Nanobody variants against a PRC-barrel protein

The target was a PRC-barrel domain-containing protein from Bacillota.

Target sequence: MAKASDLRKDVIDIRTGRRLGELIDVEIDEKSGRITAIIVPGEGRWFGLWGGGPDIVIPWTKIVCIGPDCILVEIERPMPV

Starting nanobody, numbered sequentially along the chain: EVQLVESGGGLVQPGGSLRLSCAASRFTSSFRRMYWVRQAPGKGLEWVSEITTFFGTTKYPDSVKGRFTISRDNAKNTLYLQMNSLRPEDTAVYYCAARKGVVVDEEDDDYDYRGQGTLVTVSS

In silico complex, binder last:
């Protein structure tokens, strides 16, 4: 079984072809140990600082494919920035 | 309402050490990253560390790398910043901050929280 750190790949929205960023963290259900979401950093400004829009939480159910180089997701609405 | 309260600031000599604490009124699993930022007198905000919730991945700018260490104690709802080898240019108000993530295909209205700050003065 691959380690969770092996998920640190580029995340791409298949509907737009847009690269959302590299996975920086996951969300784990503490009781079951299952990954429930992946976290991608947002872009934009945060308190005037570079590199900081809100982080993007993608539920596990929206993952289409985990490939060797990237993770493909399907998102219905435009991503917040 | 979530509140962040910093403590541990004070006056310290160059080369000294200080540990800052940030108590959250409650931890929320929706915090995806937590941060320390600082603002020197008459300057803008400068990011000085971050930590992710599950992986615990830490990042630092070159200005503090090797000297500062961020850590998180989930049982105590507390974030820490260990500052070693302090320099006069580290003098600033230090703020604890947290960012909620935005779940795709959902509406959310508040993403960022910041405390009131704690003053660190590094001077002979």
């Amino acid at each position: 079984m691959a380690k969770a750190s092996d998920l640190r790949k580029d995340v791409i929205d298949i509907r737009t072809g847009r690269r959302l960023g590299e996975l920086i963290d996951v969300e784990i259900d503490e009781k079951s140990g299952r990954i429930t979401a992946i976290i991608v950093p947002g872009e934009g400004r945060w308190f005037g600082l570079w590199g900081g829009g809100p982080d993007i939480v993608i539920p596990w159910t929206k993952i289409v494919c985990i490939g060797p180089d990237c993770i493909l997701v399907e998102i219905e609405r435009p991503m917040p920035v | 309402e979530v509140q962040l309260v910093e403590s541990g600031g004070g006056l310290v000599q160059p080369g000294g050490s200080l540990r800052l604490s940030c108590a959250a009124s409650r931890f929320t699993s929706s915090f995806r990253r937590m941060y320390w930022v600082r603002q020197a007198p008459g300057k803008g905000l400068e990011w000085v560390s971050e930590i992710t919730t599950f992986f615990g991945t830490t990042k630092y700018p070159d200005s503090v790398k090797g000297r500062f260490t961020i850590s998180r104690d989930n049982a105590k709802n507390t974030l820490y910043l260990q500052m070693n080898s302090l320099r006069p240019e580290d003098t600033a108000v230090y703020y604890c901050a947290a960012r909620k993530g935005v779940v795709v295909d959902e509406e959310d209205d508040d993403y960022d929280y910041r405390g009131q700050g704690t003053l660190v003065t590094v001077s002979s």

Nothing here was measured experimentally; the structures and the effects on binding are all computational predictions.

The first design combined T52H in CDR2 with D105Q in CDR3. T52 had rested against target D25, while D105 had formed a salt bridge with target K62 and hydrogen bonds to the backbone of E76 and R77. The pair was predicted to be strongly deleterious, and no reliable complex emerged. Either crowding at 52 or the lost charge at 105 could have been responsible.

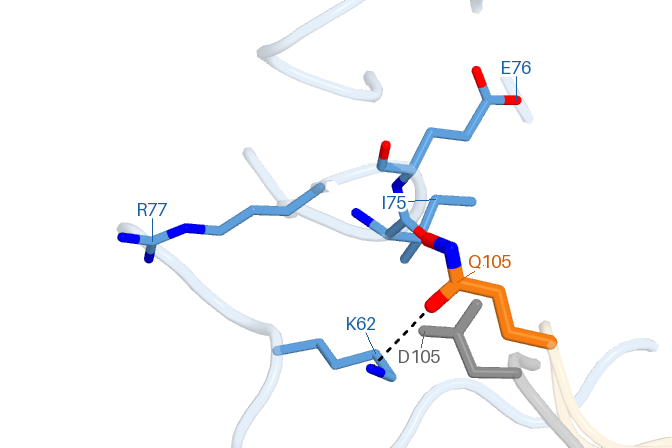
D105Q beside target K62, I75, E76 and R77, with the old side chain gray, the new one orange and target residues blue. Dashes in these pictures mark polar contacts in a single prediction; the text goes by what most predictions agree on, which may be fewer bonds.

Next, the starting nanobody received R33W and D112W. R33, in CDR1, had touched target I24 and paired with D55, whereas D112, in CDR3, had only grazed target W46 and F47. The prediction was strongly deleterious, with no trustworthy placement of the binder. Loss of the salt bridge was a plausible cause, as was the bulk of either tryptophan.

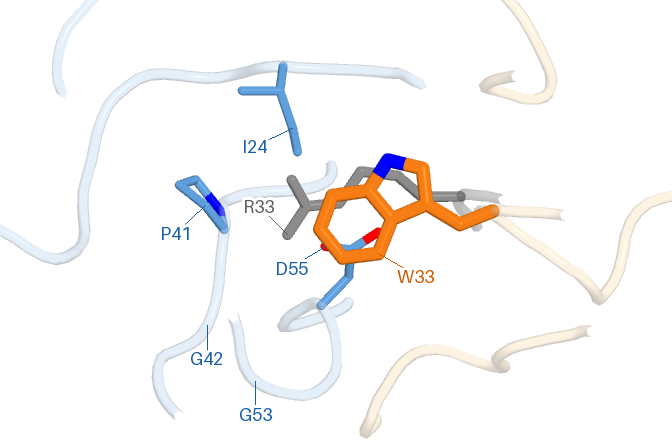
R33W with target I24, P41, G42, G53 and D55.

R99Q and G101P were tried together in CDR3. R99 had lain against target W46 and P54 and hydrogen-bonded to the G52 backbone; binder G101 had brushed target D55 and V57. This design was predicted to be severely deleterious, and its binding mode was uncertain. Proline may have restricted the loop, though the pair alone could not establish that.

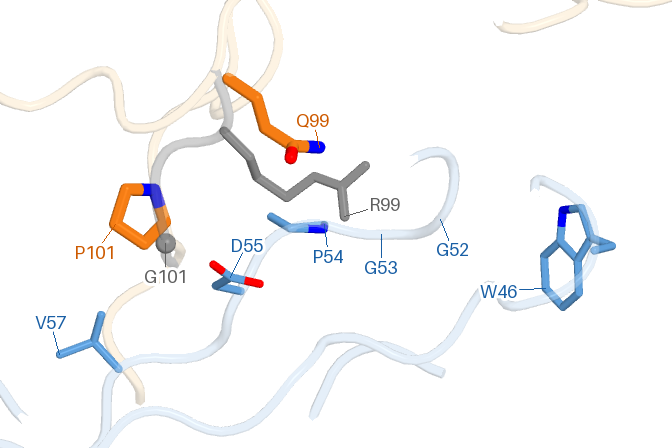
R99Q and G101P near target W46, G52, P54, D55 and V57.

Another design, R33A with R99I, replaced both the arginine paired with target D55 and the one lying on target W46 and P54. The computed effect was strongly deleterious, leaving no dependable structure to inspect. Neither new side chain could supply arginine's polar contacts, which may have mattered.

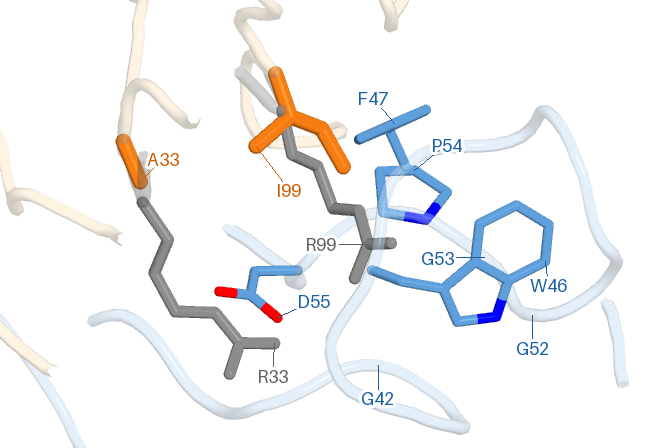
R33A and R99I near target W46, F47, P54 and D55.

T53I was then combined with V103I. In CDR2, T53 had bonded through its backbone to target D25, and in CDR3, V103 had touched target V57 and P59. The combination was predicted to be neutral and was not retained. Both isoleucines kept those contacts, and binder V104 added one with target I56. A backbone bond and a modestly enlarged hydrophobic contact were probably easy to preserve.

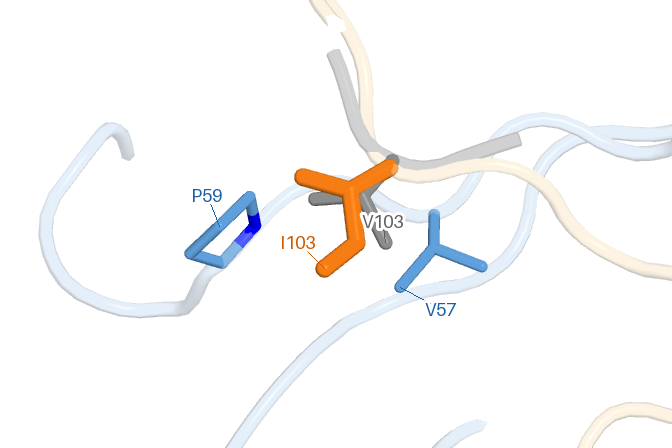
V103I with target V57 and P59.

V103I appeared again alongside F54Y in CDR2, where F54 had contacted target V26 and I28 and made a backbone hydrogen bond to D25. The predicted effect was neutral, so the starting sequence remained the current lead. Y54 kept these interactions and also reached target E27, while binder I103 behaved as before. The added hydroxyl apparently offered little beyond the ring itself.

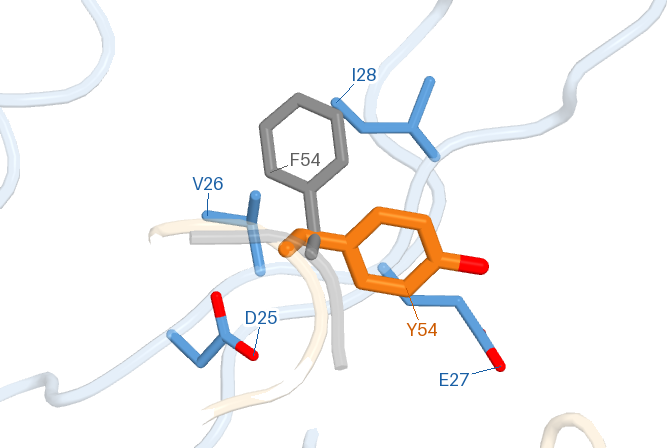
F54Y along target D25, V26, E27 and I28.

The single substitution Y35P replaced a CDR1 tyrosine that had leaned on target W46. It came out neutral in the prediction and was not kept. Proline still touched that tryptophan, suggesting that an aromatic ring was dispensable here. Elsewhere, binder V104 lost contact with target K62, and binder E107 lost its salt bridge to target R77.

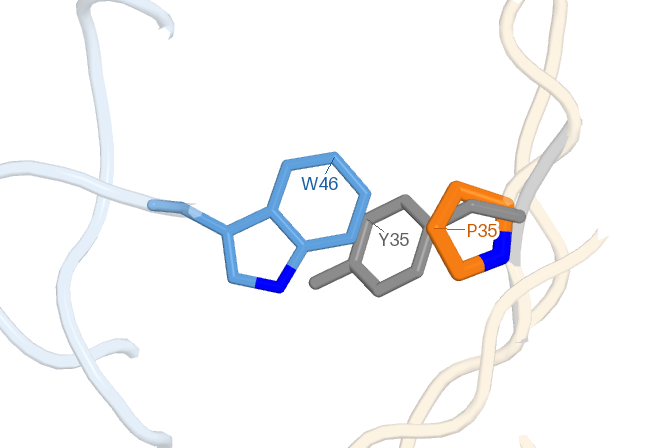
Y35P beside target W46.

T52N and V103M altered the threonine against target D25 and the valine against target V57 and P59. Together they were predicted to be deleterious, and the complex could not be modelled with confidence. Both removed beta-branched side chains, which may have supported the local backbone shape, but their effects were not separated.

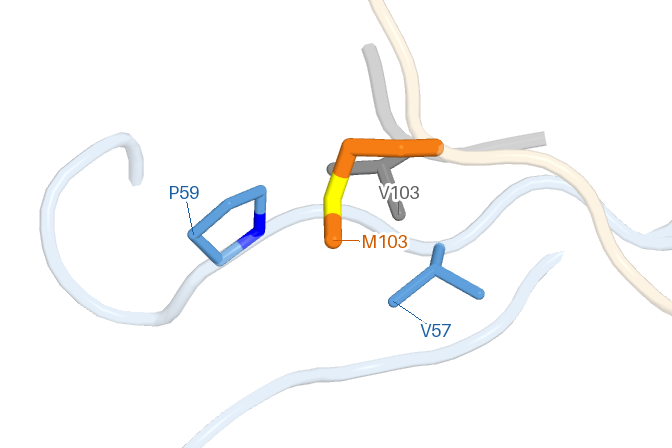
V103M with target V57 and P59.

R99Q was then made alone, replacing the arginine that had contacted target W46, G52 and P54. Predicted to be beneficial, it became the current lead. Q99 lay against target D55 and hydrogen-bonded to its backbone. Binder D110 replaced Y111 against target P54, while binder L45 and V104 lost contact with target L49 and K62, respectively. Glutamine may have fitted this target loop better in this background. The result also implicated G101P, alone or in combination, in the earlier setback.

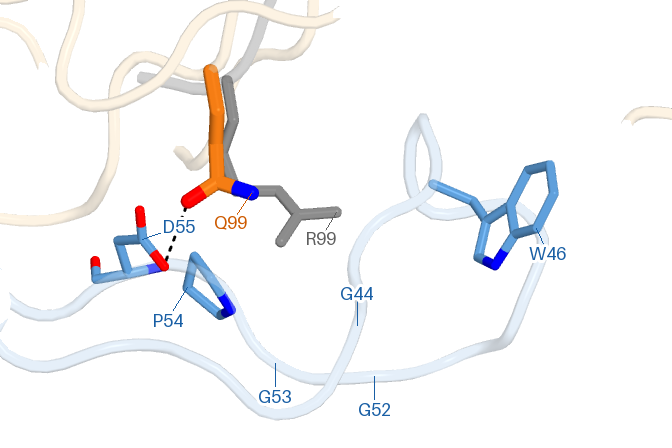
R99Q among target W46, G52, G53, P54 and D55.

Onto that lead went T53R and E107D. T53 had made its backbone bond to target D25, and E107, in CDR3, had paired with target R77. The prediction was beneficial, and both substitutions were carried forward. R53 and D107 made the same interactions as their predecessors, while binder R32 lost contact with target I39. The contacts did not explain the gain or show which substitution supplied it.

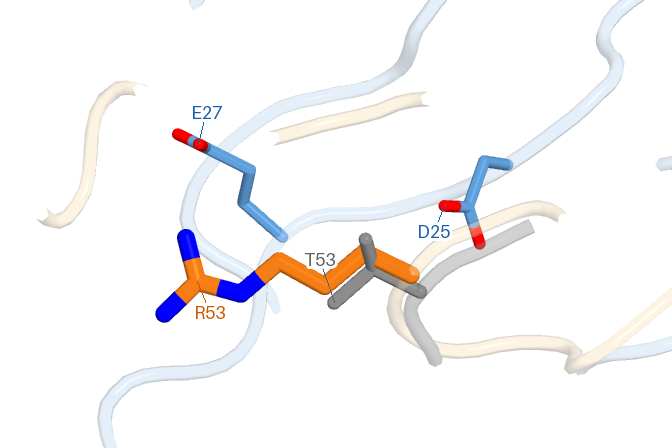
T53R near target D25 and E27.

V104W enlarged a CDR3 valine that had nestled against target I58, I75 and M79 while pairing backbone to backbone with V57. It was predicted to be deleterious relative to the current lead. Tryptophan kept the backbone bond and spread over target I56, I75 and R77 through P80, but left I58. Its binder neighbor D105 lost packing against target K62 and I75 and the hydrogen bond to E76. The large ring probably gained surface at that neighbor's expense.

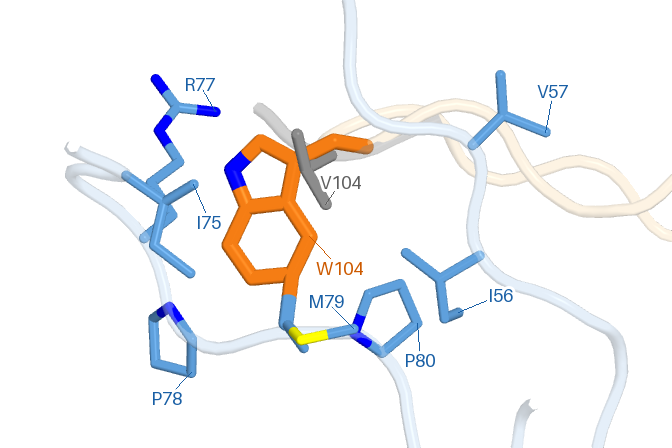
V104W with target I56, V57, I75 and R77 through P80.

F31L in CDR1 was paired with V102Y in CDR3. F31 had made no persistent contact with the target; V102 had touched target P54 and formed backbone hydrogen bonds with D55 and V57. This design was predicted to be beneficial and became the current lead. Y102 preserved those interactions and extended to target I56, M79 and P80, while L31 still had no lasting contact. Binder R32, V104 and Y111 regained target I39, K62 and P54, respectively, and binder D110 left that proline. An aromatic ring covering a hydrophobic patch was the likelier explanation, although an indirect contribution from L31 remained possible.

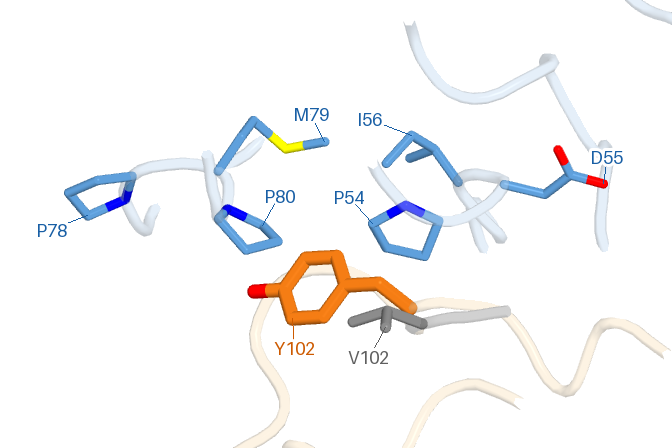
V102Y with target P54, D55, I56, M79 and P80.

R53Y and D105Y came next. R53 had bonded through its backbone to target D25, and D105 had engaged target K62 and I75 through R77. The pair was predicted to be strongly deleterious. Y53 kept its bond and added target E27 and I28, but Y105 touched only target P59, and binder V103 and V104 each lost packing. New contacts elsewhere, with target R45 and A4, evidently did not compensate. Loss of the aspartate's salt bridge and hydrogen bonds seemed the main cost, consistent with the design containing D105Q, though neither isolated it.

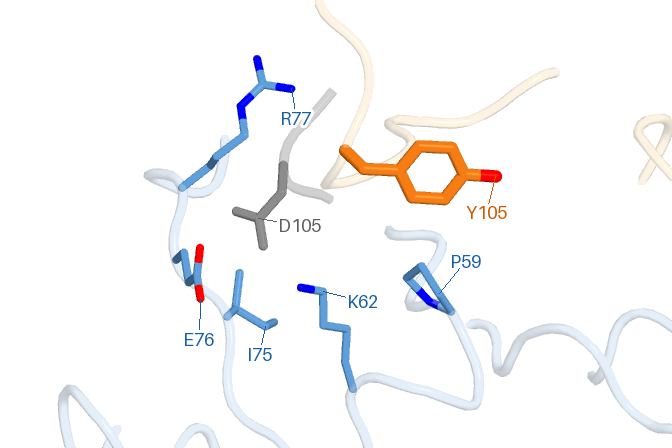
D105Y near target P59, K62, I75, E76 and R77.

Q99R restored the original arginine where glutamine had contacted target P54 and D55. The reversal was predicted to be neutral, and the current lead kept Q99. Arginine lay against target W46, G53 and P54 amid several small exchanges: binder R33 gained a bond to the target G51 backbone, for example, while binder Y102 lost target M79. Glutamine's earlier advantage therefore seemed to depend on the surrounding sequence.

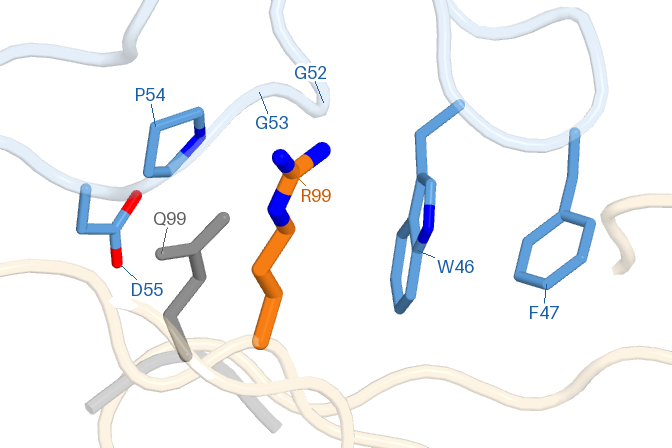
Q99R among target W46, G53, P54 and D55.

F55T and V104K changed hydrophobic residues in CDR2 and CDR3. F55 had contacted target A4, R8 and L23 through V26, and V104 had sat against target I58, K62, I75 and M79. The predicted effect was severely deleterious, and no convincing binding mode was found. Removing the broad aromatic contact or placing a positive charge among hydrophobic residues near target K62 could each have accounted for it.

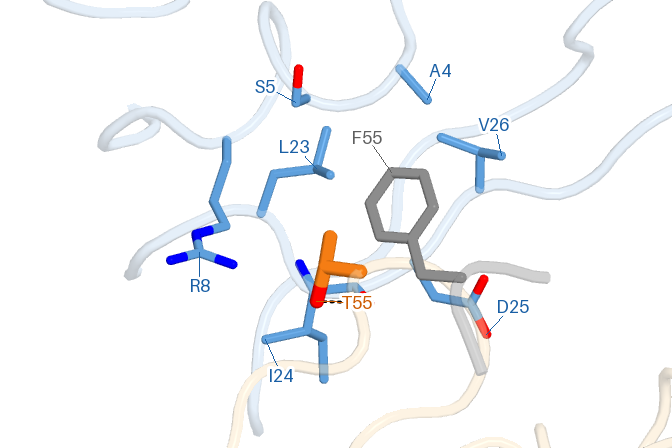
F55T with target A4, S5, R8 and L23 through V26.

The reversion R53T was tested with D112Y. R53 had made the backbone bond to target D25, while D112 had lacked a consistent partner on the target. The design was predicted to be strongly deleterious. T53 retained the bond, Y112 reached target W46 and P54, and binder V104 lost target K62. These modest changes did not explain so large an effect.

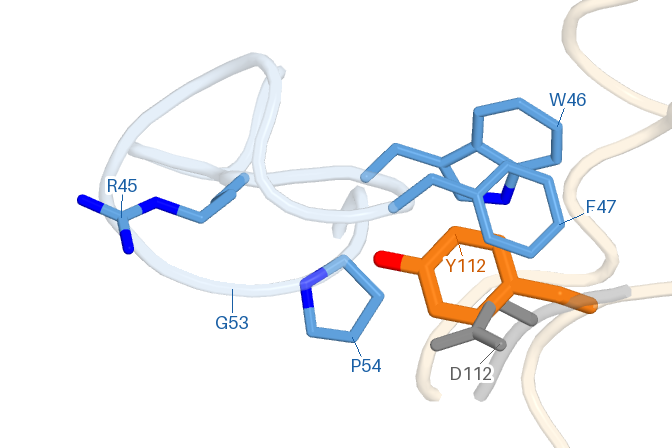
D112Y near target R45, W46, F47, G53 and P54.

D112Y was also combined with Y102V, which removed the ring lying against target P54, I56, M79 and P80. Compared with the current lead, the prediction was deleterious. V102 kept its backbone bonds but otherwise touched only target P54. Y112 contacted target W46 and bonded to the backbone of G52 and G53, while binder R33 and R114 lost target I24 and F47, respectively. Reduced coverage at 102 may have contributed, and D112Y was also suspect, although both designs containing it carried a reversion too.

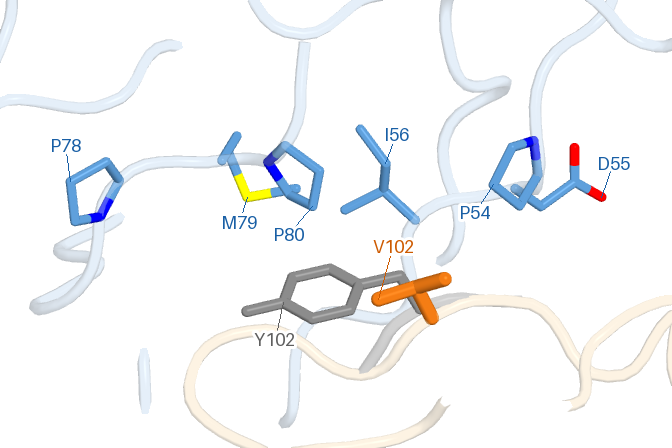
Y102V with target P54, D55, I56, M79 and P80.

The best design overall carried F31L, T53R, R99Q, V102Y and E107D, a set predicted to be strongly beneficial relative to the start, and its interface was modelled with confidence.

Final sequence: EVQLVESGGGLVQPGGSLRLSCAASRFTSSLRRMYWVRQAPGKGLEWVSEITRFFGTTKYPDSVKGRFTISRDNAKNTLYLQMNSLRPEDTAVYYCAAQKGYVVDEDDDDYDYRGQGTLVTVSS

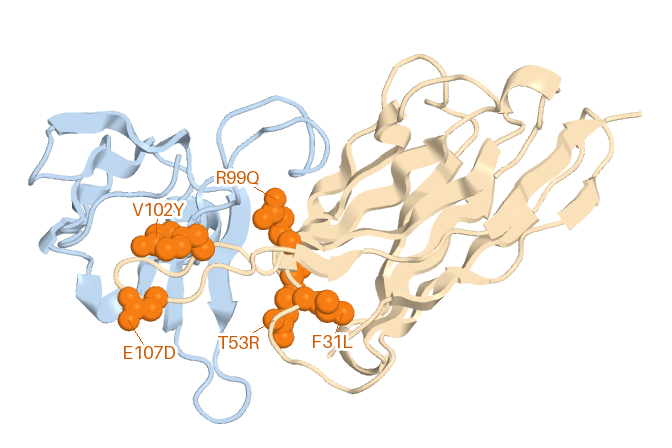
The whole final complex, with the target pale blue, the binder pale orange and side chains that differ from the start as orange spheres.

Taken together, the predictions favored a binder whose CDR3 paired backbone to backbone with target D55 and V57. Along that stretch, the preferred designs had tyrosine at 102 reaching target I56, M79 and P80, valine or isoleucine at 103, and a compact valine at 104. Aspartates at binder positions 105 and 107 met target K62 and R77. In CDR2, they kept a small threonine at 52, backbone bonds to target D25, and aromatic rings at 54 and 55, while CDR1 arginines 32 and 33 paired with target E27 and D55. Binder position 99 accepted glutamine or arginine, and the best design's arginine at 53 and leucine at 31 were never tested alone.

The predictions disfavored tryptophan at binder position 104. On the less certain evidence of paired substitutions, they also argued against lysine there, proline at 101, aromatic residues at 112, and replacing R33, T52, F55 or D105. Reaching more of the target was not enough by itself, and larger side chains fared best when the existing backbone pairing and the polar contacts of D105 survived.